User: What chemical problem does this site on the DUF3168 domain-containing protein from Bacillales pose for a minibinder?

Advisor: Its strands expose isoleucines, histidines and a tryptophan, while the neighbouring loops mix acidic and nonpolar residues. A binder has to cover greasy surface without stranding charged or polar groups away from water. The structures and binding outcomes discussed here come from a prediction model, not from measurement.

User: Here is the target: MRTALFELQKALFQRLSNDAALSSKVGNRIYDAVPENTPFPYLSIGEPTMRVFDTKSSFGENIVLSIHCWSAYQGKKEAFEILNLILESLSGPPLQIGGGFKLQDFRREQMNVIIDIDGKTKHGILELRFYINN

And the starting binder, which meets it with two helices: DDEELAELERLKALVIYYKKRQKRLSREAYRTGDPEVRRQSYRAMRKYISYYFQWSRLKKRLQ

Backbone model:
Amino acid sequence: MRTALFELQKALFQRLSNDAALSSKVGNRIYDAVPENTPFPYLSIGEPTMRVFDTKSSFGENIVLSIHCWSAYQGKKEAFEILNLILESLSGPPLQIGGGFKLQDFRREQMNVIIDIDGKTKHGILELRFYINN
Amino acid sequence: DDEELAELERLKALVIYYKKRQKRLSREAYRTGDPEVRRQSYRAMRKYISYYFQWSRLKKRLQ
């Protein structure tokens, strides 16, 4: 049985990169590996992981994935705004996942903005769970 | 107490270590395109976040 891990990450990257409202905040700065000297704000998309179940059927997968943003704004407002824009982008038409997979639903598992150890950088963390049928 | 203050310092050092490690690995993954390095960077990110919340929770308890 095949998994949607890569196709989901690819579809997510494409949706977010093409979202006009999100682009107005982060430009094209959406990465899976962040280059040196990347200006704030920016996003990184984490590695997707499948929840361990005893079933890998054509009926579905649970995939958990984190999206991170970094902001230099004096306060948590910009980071929360960016996380909300990500949620709004994903709440539009269902993601078109390649490979014959279908996104049935997604849910917000966790949403946090922390102040980085430097006391200045705001780090937004959005953890999402995707329910995918084959 | 002295044990809890020592633990707070230990956790802070781990937060700093994994933050630096994650940044270094992410830059290397971008430069090389190596998927193993990217995976190492993601693991370092998870460690950073885990130790950050442990540190933050203890810090609040000791206020």

Each mutant is made from the template, meaning the best design so far, and compared with it. What does Y30A do?

Advisor: Predicted affinity is essentially unchanged. In the binder's first helix, Y30 rests against target loop residues A33 and P35, and alanine still reaches both. Binder Y42 also gains a hydrogen bond to the backbone of target I45. The ring at 30 appears dispensable here, and the template stays as it is.

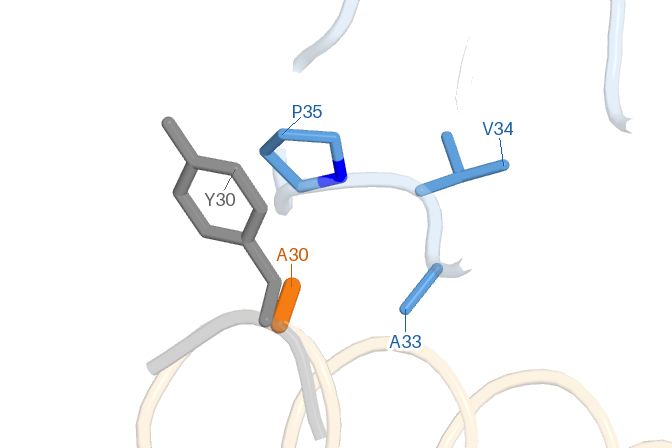
Y30A beside target A33, V34 and P35, with the old side chain gray, the new one orange and the target's residues blue. In every panel, a dashed line is a polar contact in that particular model; the text follows the consensus of the predictions, so the two can differ.

User: What about R46Q, in the second helix?

Advisor: It is expected to enhance affinity. The arginine only grazes target E47, and glutamine makes no lasting contact. Elsewhere, binder R38 gains a salt bridge to E47, K19 shifts its packing from target D116 to I117, and Y48 hydrogen-bonds to the I117 backbone, although binder S26 loses its bond to target V34. The benefit may be indirect, with one fewer arginine crowding E47. R46Q enters the template.

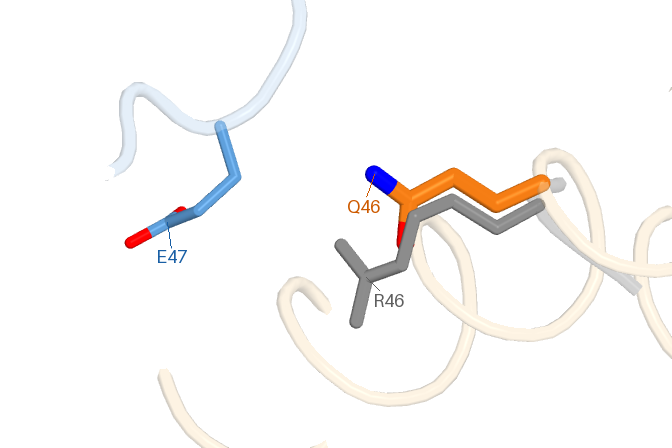
R46Q near target E47.

User: And I16F?

Advisor: Predicted affinity is much lower. I16, in the first helix, skims target I117, whereas phenylalanine packs against it, and binder R38 adds a salt bridge to target D32. These gains do not explain the loss. The ring might fit poorly between the binder's helices, but that is conjecture. I16 stays.

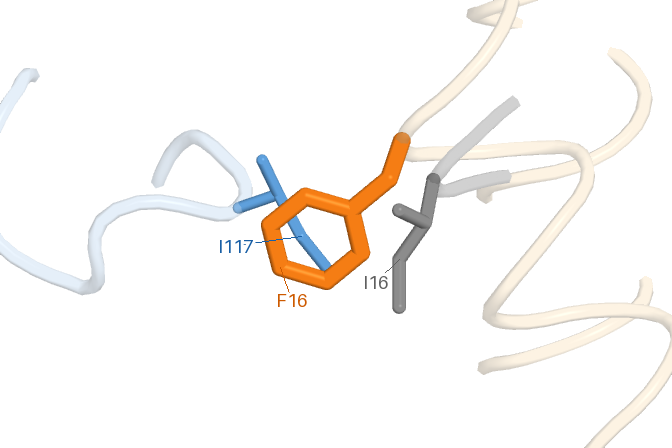
I16F next to target I117.

User: How does Y52L fare?

Advisor: This substitution is expected to reduce affinity sharply. From the second helix, Y52 lies on target I114 and hydrogen-bonds to the backbone of I115. Leucine touches I114 and D116 but cannot form that bond. Binder K19, Y30 and R38 each lose a packing contact, while K12 and Y48 each gain one. Nonpolar bulk alone seems a poor replacement for a broad ring with a hydroxyl.

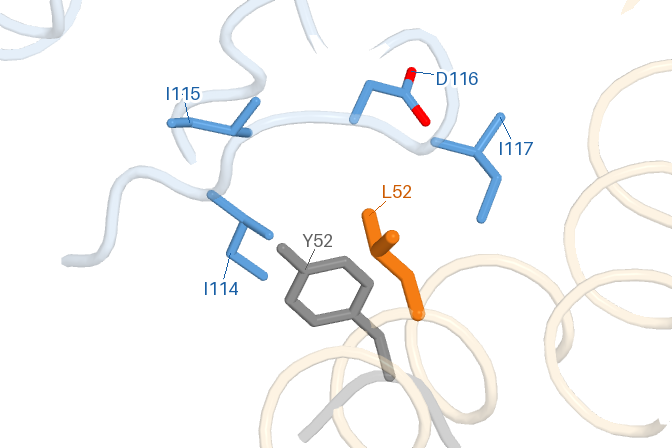
Y52L with target I114, I115, D116 and I117.

User: What happens with K19L?

Advisor: Predicted affinity holds about level. K19, in the first helix, forms a salt bridge with target D116 and packs on I117; leucine only brushes those two and W70. Binder Y48 loses its bond to the I117 backbone, but I16 packs on I117, and binder S26 and Y42 hydrogen-bond to target V34 and S66. Those gains may offset the missing bridge. The template keeps K19.

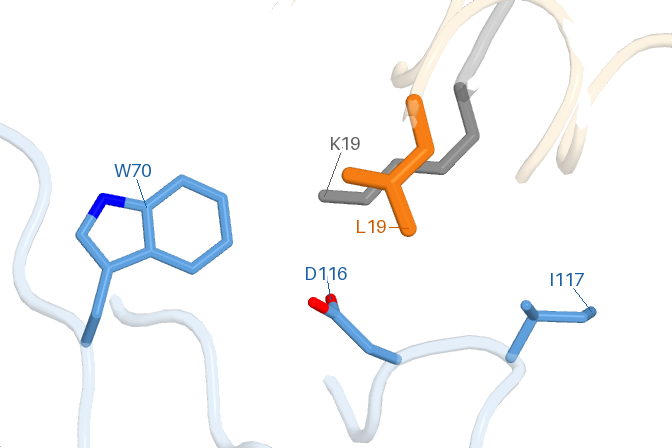
K19L near target W70, D116 and I117.

User: What does R38F do?

Advisor: Predicted affinity falls steeply. R38, in the second helix, packs on target D32 and pairs with E47. The mutant cannot be placed on the target with confidence, so its contacts are unknown. A plausible reading is that a rigid, nonpolar ring suits the space between two carboxylates badly, shielding them from water with no hydrogen bond in return.

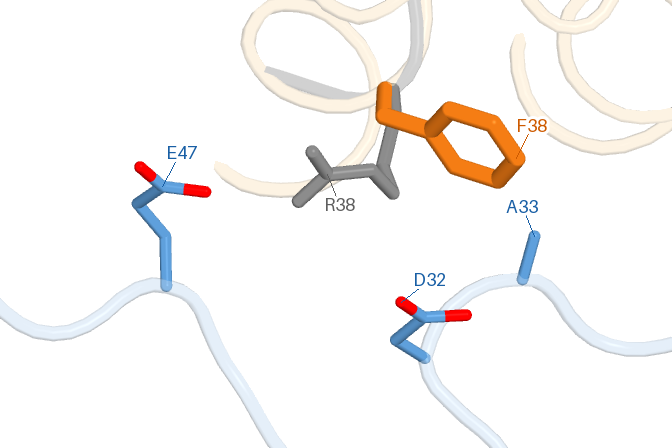
R38F laid onto the earlier design's pose, with target D32, A33 and E47.

User: And next door, R39E?

Advisor: A large reduction in affinity is expected. R39 lies against target E47, so glutamate puts two negative charges close together. Binder R38 also loses its salt bridge to E47, and Y48 its bond to target I117. Repulsion is the likely cause, and renewed contacts from binder I16 and S26 do not make up for it.

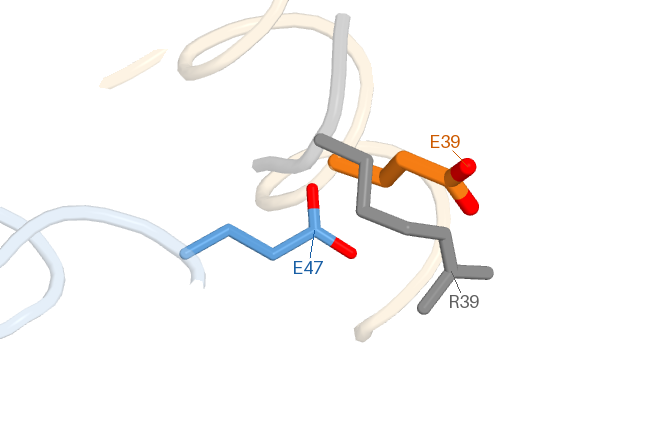
R39E beside target E47.

User: What about the pair Y52D/F53I?

Advisor: Predicted affinity is far lower. In the template both rings cover target I114, with Y52 also bonding to the I115 backbone and F53 reaching N112. The mutant has no reliable binding pose. Removing two rings and bringing a charge to a nonpolar strand surface could well be costly, but the two substitutions cannot be judged separately.

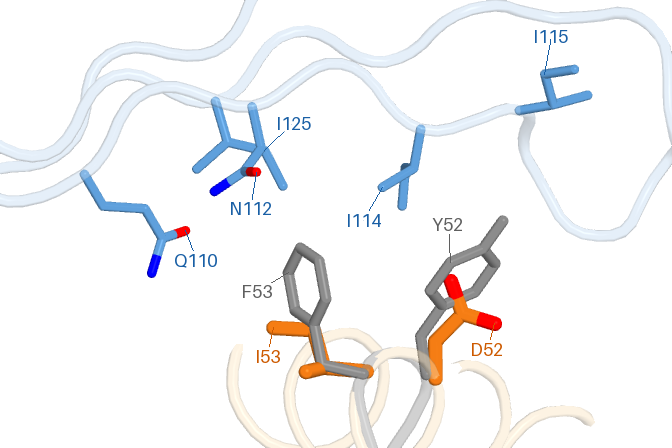
Y52D/F53I laid onto the earlier design's pose, with target Q110, N112, I114, I115 and I125.

User: How does K19M/I49M compare?

Advisor: It is expected to reduce affinity. M19 gives up the salt bridge and only skims target D116 and I117. In the second helix, M49 keeps isoleucine's contacts with target H123 and I125 and adds H68. Binder R38 switches its bridge from E47 to D32, and Y48 and F53 each lose a contact. Since K19L is tolerated, the flexible methionine at 49 is a suspect, though neither substitution is tested alone.

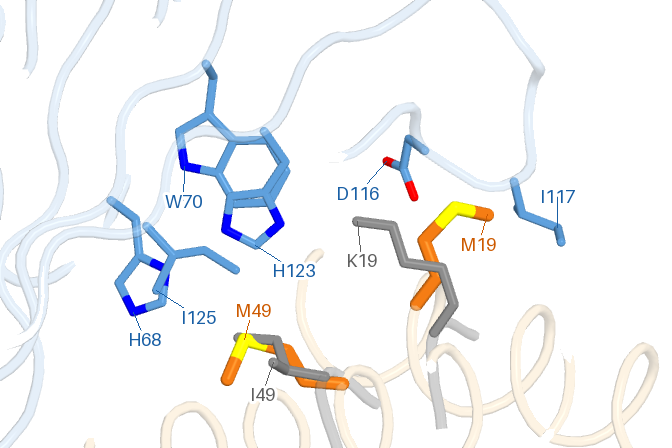
K19M/I49M with target H68, W70, D116, I117, H123 and I125.

User: And Y30E/Y42D?

Advisor: Predicted affinity drops a long way. Y30 touches target V34 and P35, and glutamate keeps only P35. Y42, in the second helix, covers target G46 and E47, and aspartate keeps only E47, another acid. Lost coverage and added negative charge near acidic loops may both matter, in unknown shares.

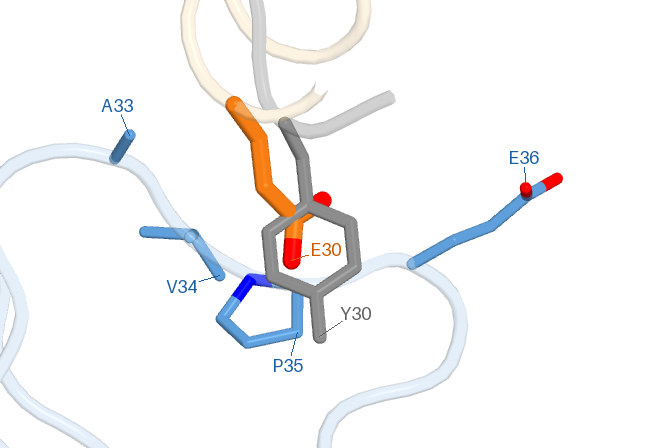
The Y30E substitution of this mutant, with target A33, V34, P35 and E36.

User: What does Y52N give?

Advisor: Much lower predicted affinity. Tyrosine's packing on target I114 and bond to I115 give way to glancing contacts along I114 to I117, and binder K19 comes off I117. Asparagine can form hydrogen bonds but is probably too short. Together with Y52L, this suggests that the position needs the ring's reach and area.

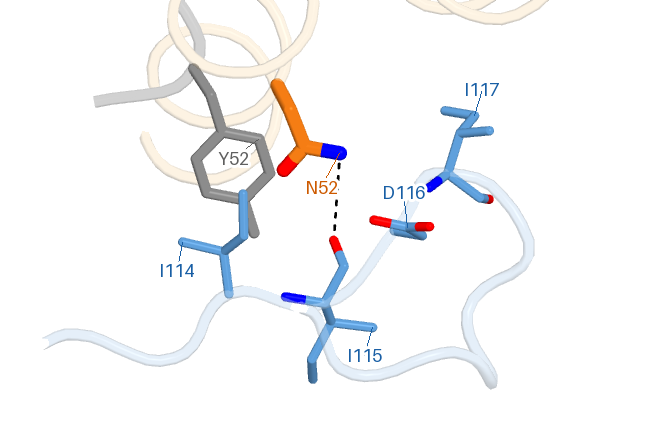
Y52N with target I114, I115, D116 and I117.

User: What about Y42R/Y52I?

Advisor: This mutant is expected to reduce affinity greatly. R42 keeps target E47 and hydrogen-bonds to target T49, but leaves G46. I52 touches target I114 and D116 without tyrosine's backbone bond. The binder shifts: its Y30 leaves V34 and P35, K19 leaves I117, and Y48 engages H123. The loss resembles the other replacements of Y52, so it says little about arginine at 42.

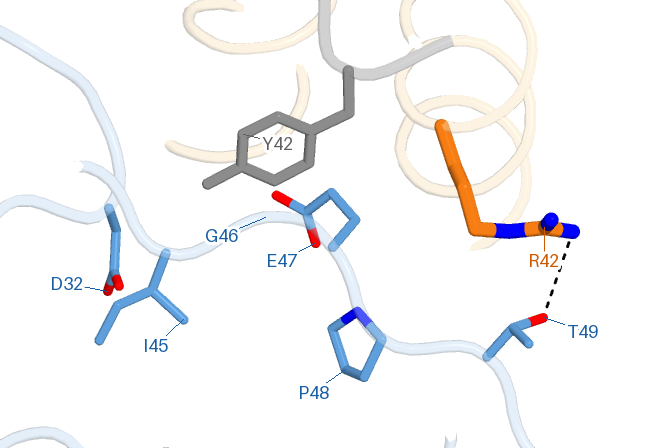
The Y42R substitution of this mutant, with target D32, I45, G46, E47, P48 and T49.

User: And I49T?

Advisor: Predicted affinity is substantially lower. Binder I49 spans target H123 and I125, while threonine reaches only I125. Binder F53 gains contact with I125 and Y42 bonds to target S66, without rescuing the result. A smaller, polar side chain probably leaves this strand surface poorly covered.

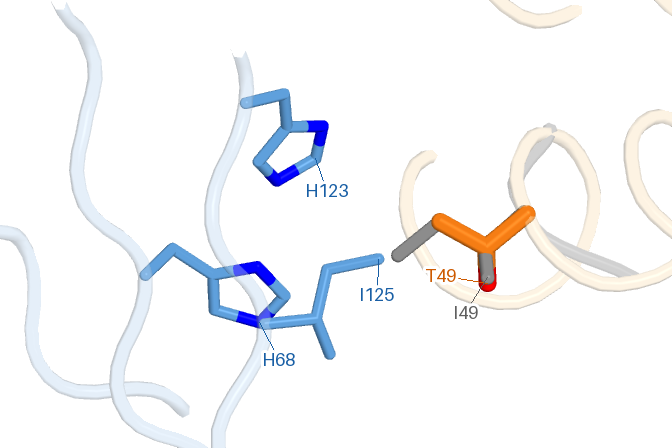
I49T with target H68, H123 and I125.

User: How does S26N fare?

Advisor: Predicted affinity is higher. In the template's first helix, serine hardly reaches target V34. Asparagine packs against it and hydrogen-bonds to its backbone, suggesting that the longer amide fits the gap. Binder Y30 loses V34, but R38 adds a salt bridge to target D32 and Y42 a hydrogen bond to H68. S26N joins R46Q in the template.

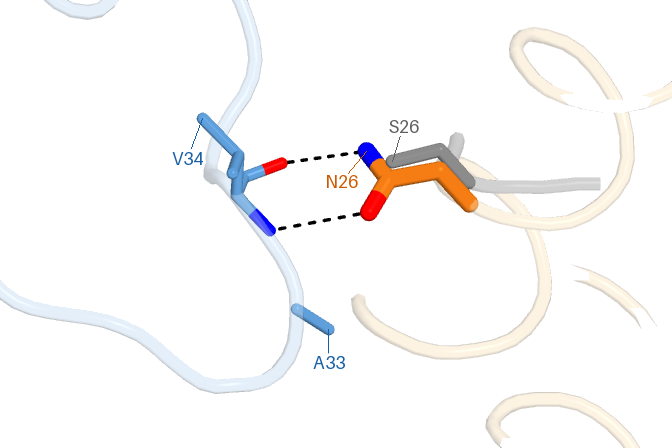
S26N beside target A33 and V34.

User: What happens with R38Q?

Advisor: Little change in affinity is expected. R38 now bridges both target D32 and E47. Glutamine loses those bridges but hydrogen-bonds to the D32 backbone and packs on D32 and A33. Set beside R38F, this suggests that a flexible hydrogen-bond donor matters more here than positive charge. The template retains R38.

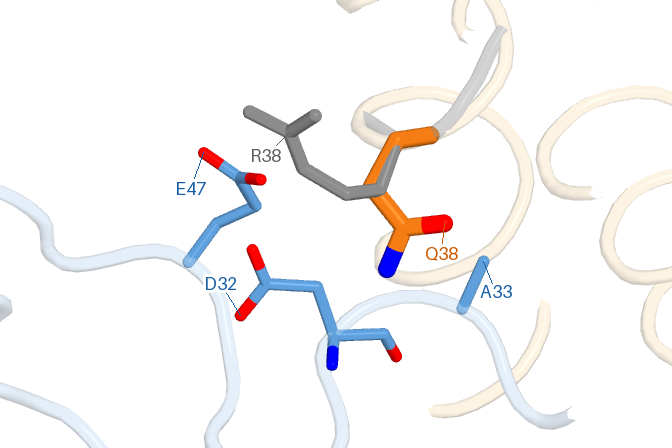
R38Q with target D32, A33 and E47.

User: And Y42W?

Advisor: Predicted affinity is about the same. Tyrosine packs on target G46, E47 and H68 and hydrogen-bonds to H68. Tryptophan loses that bond but spreads onto target S44 and I45. Binder N26 gains target A33, while binder M45 loses H68. The exchanges seem to cancel, and the template is unchanged.

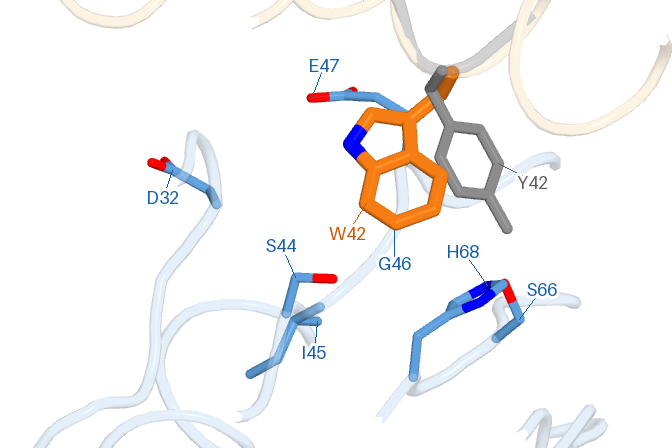
Y42W with target D32, S44, I45, G46, E47, S66 and H68.

User: What does V15N do?

Advisor: It is expected to reduce affinity. In the first helix, valine and asparagine both touch target I117, but an amide is a poorer partner for a hydrocarbon. Binder K19 also loses I117, and Y48 loses its hydrogen bonds to target D116 and I117. Despite new contacts from binder K12, Y42 and Y48, the fit around this loop appears to suffer.

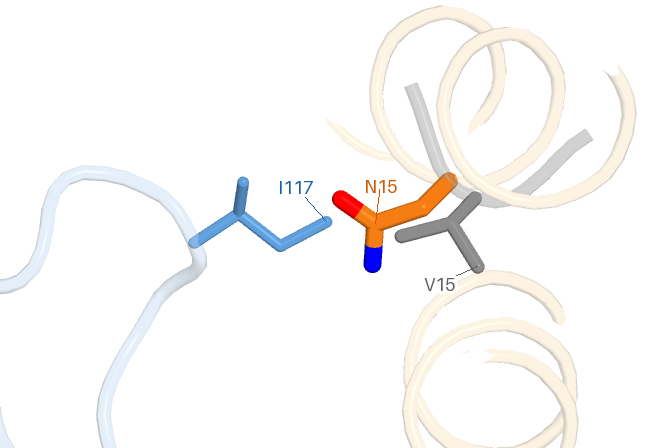
V15N next to target I117.

User: What about K19R/Y42W?

Advisor: The pair is expected to enhance affinity. R19 keeps lysine's salt bridge to target D116 and contact with I117, and adds packing on D116 and W70. W42 covers target G46, E47 and H68, trading tyrosine's bond to H68 for one to the E47 backbone. Binder Y48 gives up its hydrogen bonds and settles on target I114, and V15 leaves I117.

Y42W alone makes little difference on this template, which points to arginine's broad charged group, although it may need the tryptophan alongside. Both substitutions are carried forward.

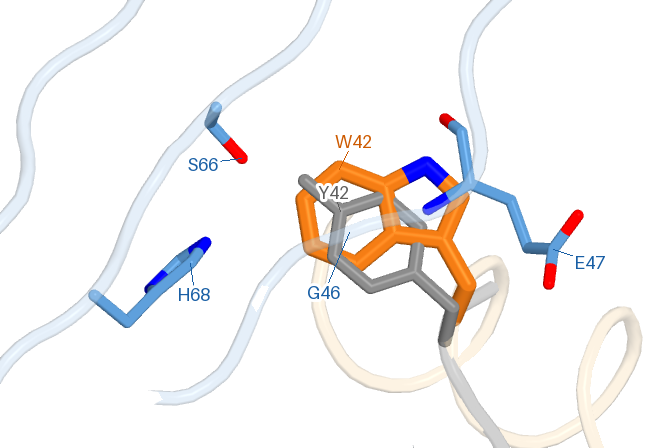
The Y42W substitution of this mutant, with target G46, E47, S66 and H68.

User: And Y30F/M45Q?

Advisor: Predicted affinity is lower. F30 preserves tyrosine's contacts with target A33, V34 and P35. Binder M45, in the second helix, spans target H68, W70 and H123, whereas glutamine reaches only H68, with a hydrogen bond. Binder I49 picks up H123. Lost methionine packing is the likelier cause, though the pair does not isolate it, and neither substitution is kept.

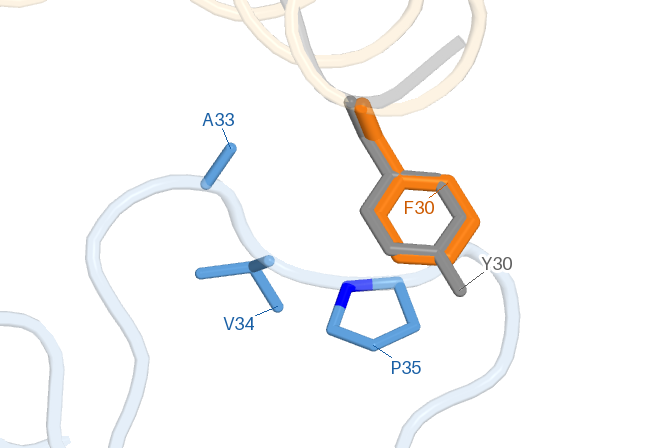
The Y30F substitution of this mutant, with target A33, V34 and P35.

User: Which design comes out best overall?

Advisor: The one carrying K19R/S26N/Y42W/R46Q. Its predicted affinity is far higher than the starting binder's, and its interface is modelled with confidence.

Its sequence is: DDEELAELERLKALVIYYRKRQKRLNREAYRTGDPEVRRQSWRAMQKYISYYFQWSRLKKRLQ

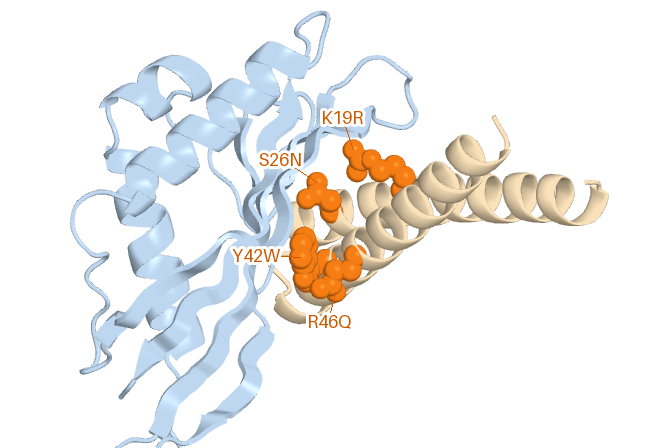
The final complex, with the target pale blue, the binder pale orange and the side chains that differ from the start as orange spheres.

User: So what does this target want from a binder?

Advisor: Over the target's strands, the predictions favor nonpolar and aromatic cover: binder Y52 and F53 on I114, I49 on I125, and probably M45 across H68, W70 and H123. Every mutant that replaces Y52 has much lower predicted affinity. Binder position 42 accepts tyrosine or tryptophan over target G46 and E47.

At the loops, they favor polar side chains with enough reach: binder N26 for the target's V34 backbone, R19 for D116 and W70 (with W42 present), arginine or glutamine at 38 near D32, and R39 beside E47. Binder position 46 does better as glutamine than arginine, even without a steady contact, and position 30 tolerates alanine.

The predictions argue against acids near target E47, phenylalanine at binder positions 16 or 38, and small polar residues at 15, 49 or 52. Extra contacts alone are not enough; the favored side chains match the shape and chemistry of the patch they face.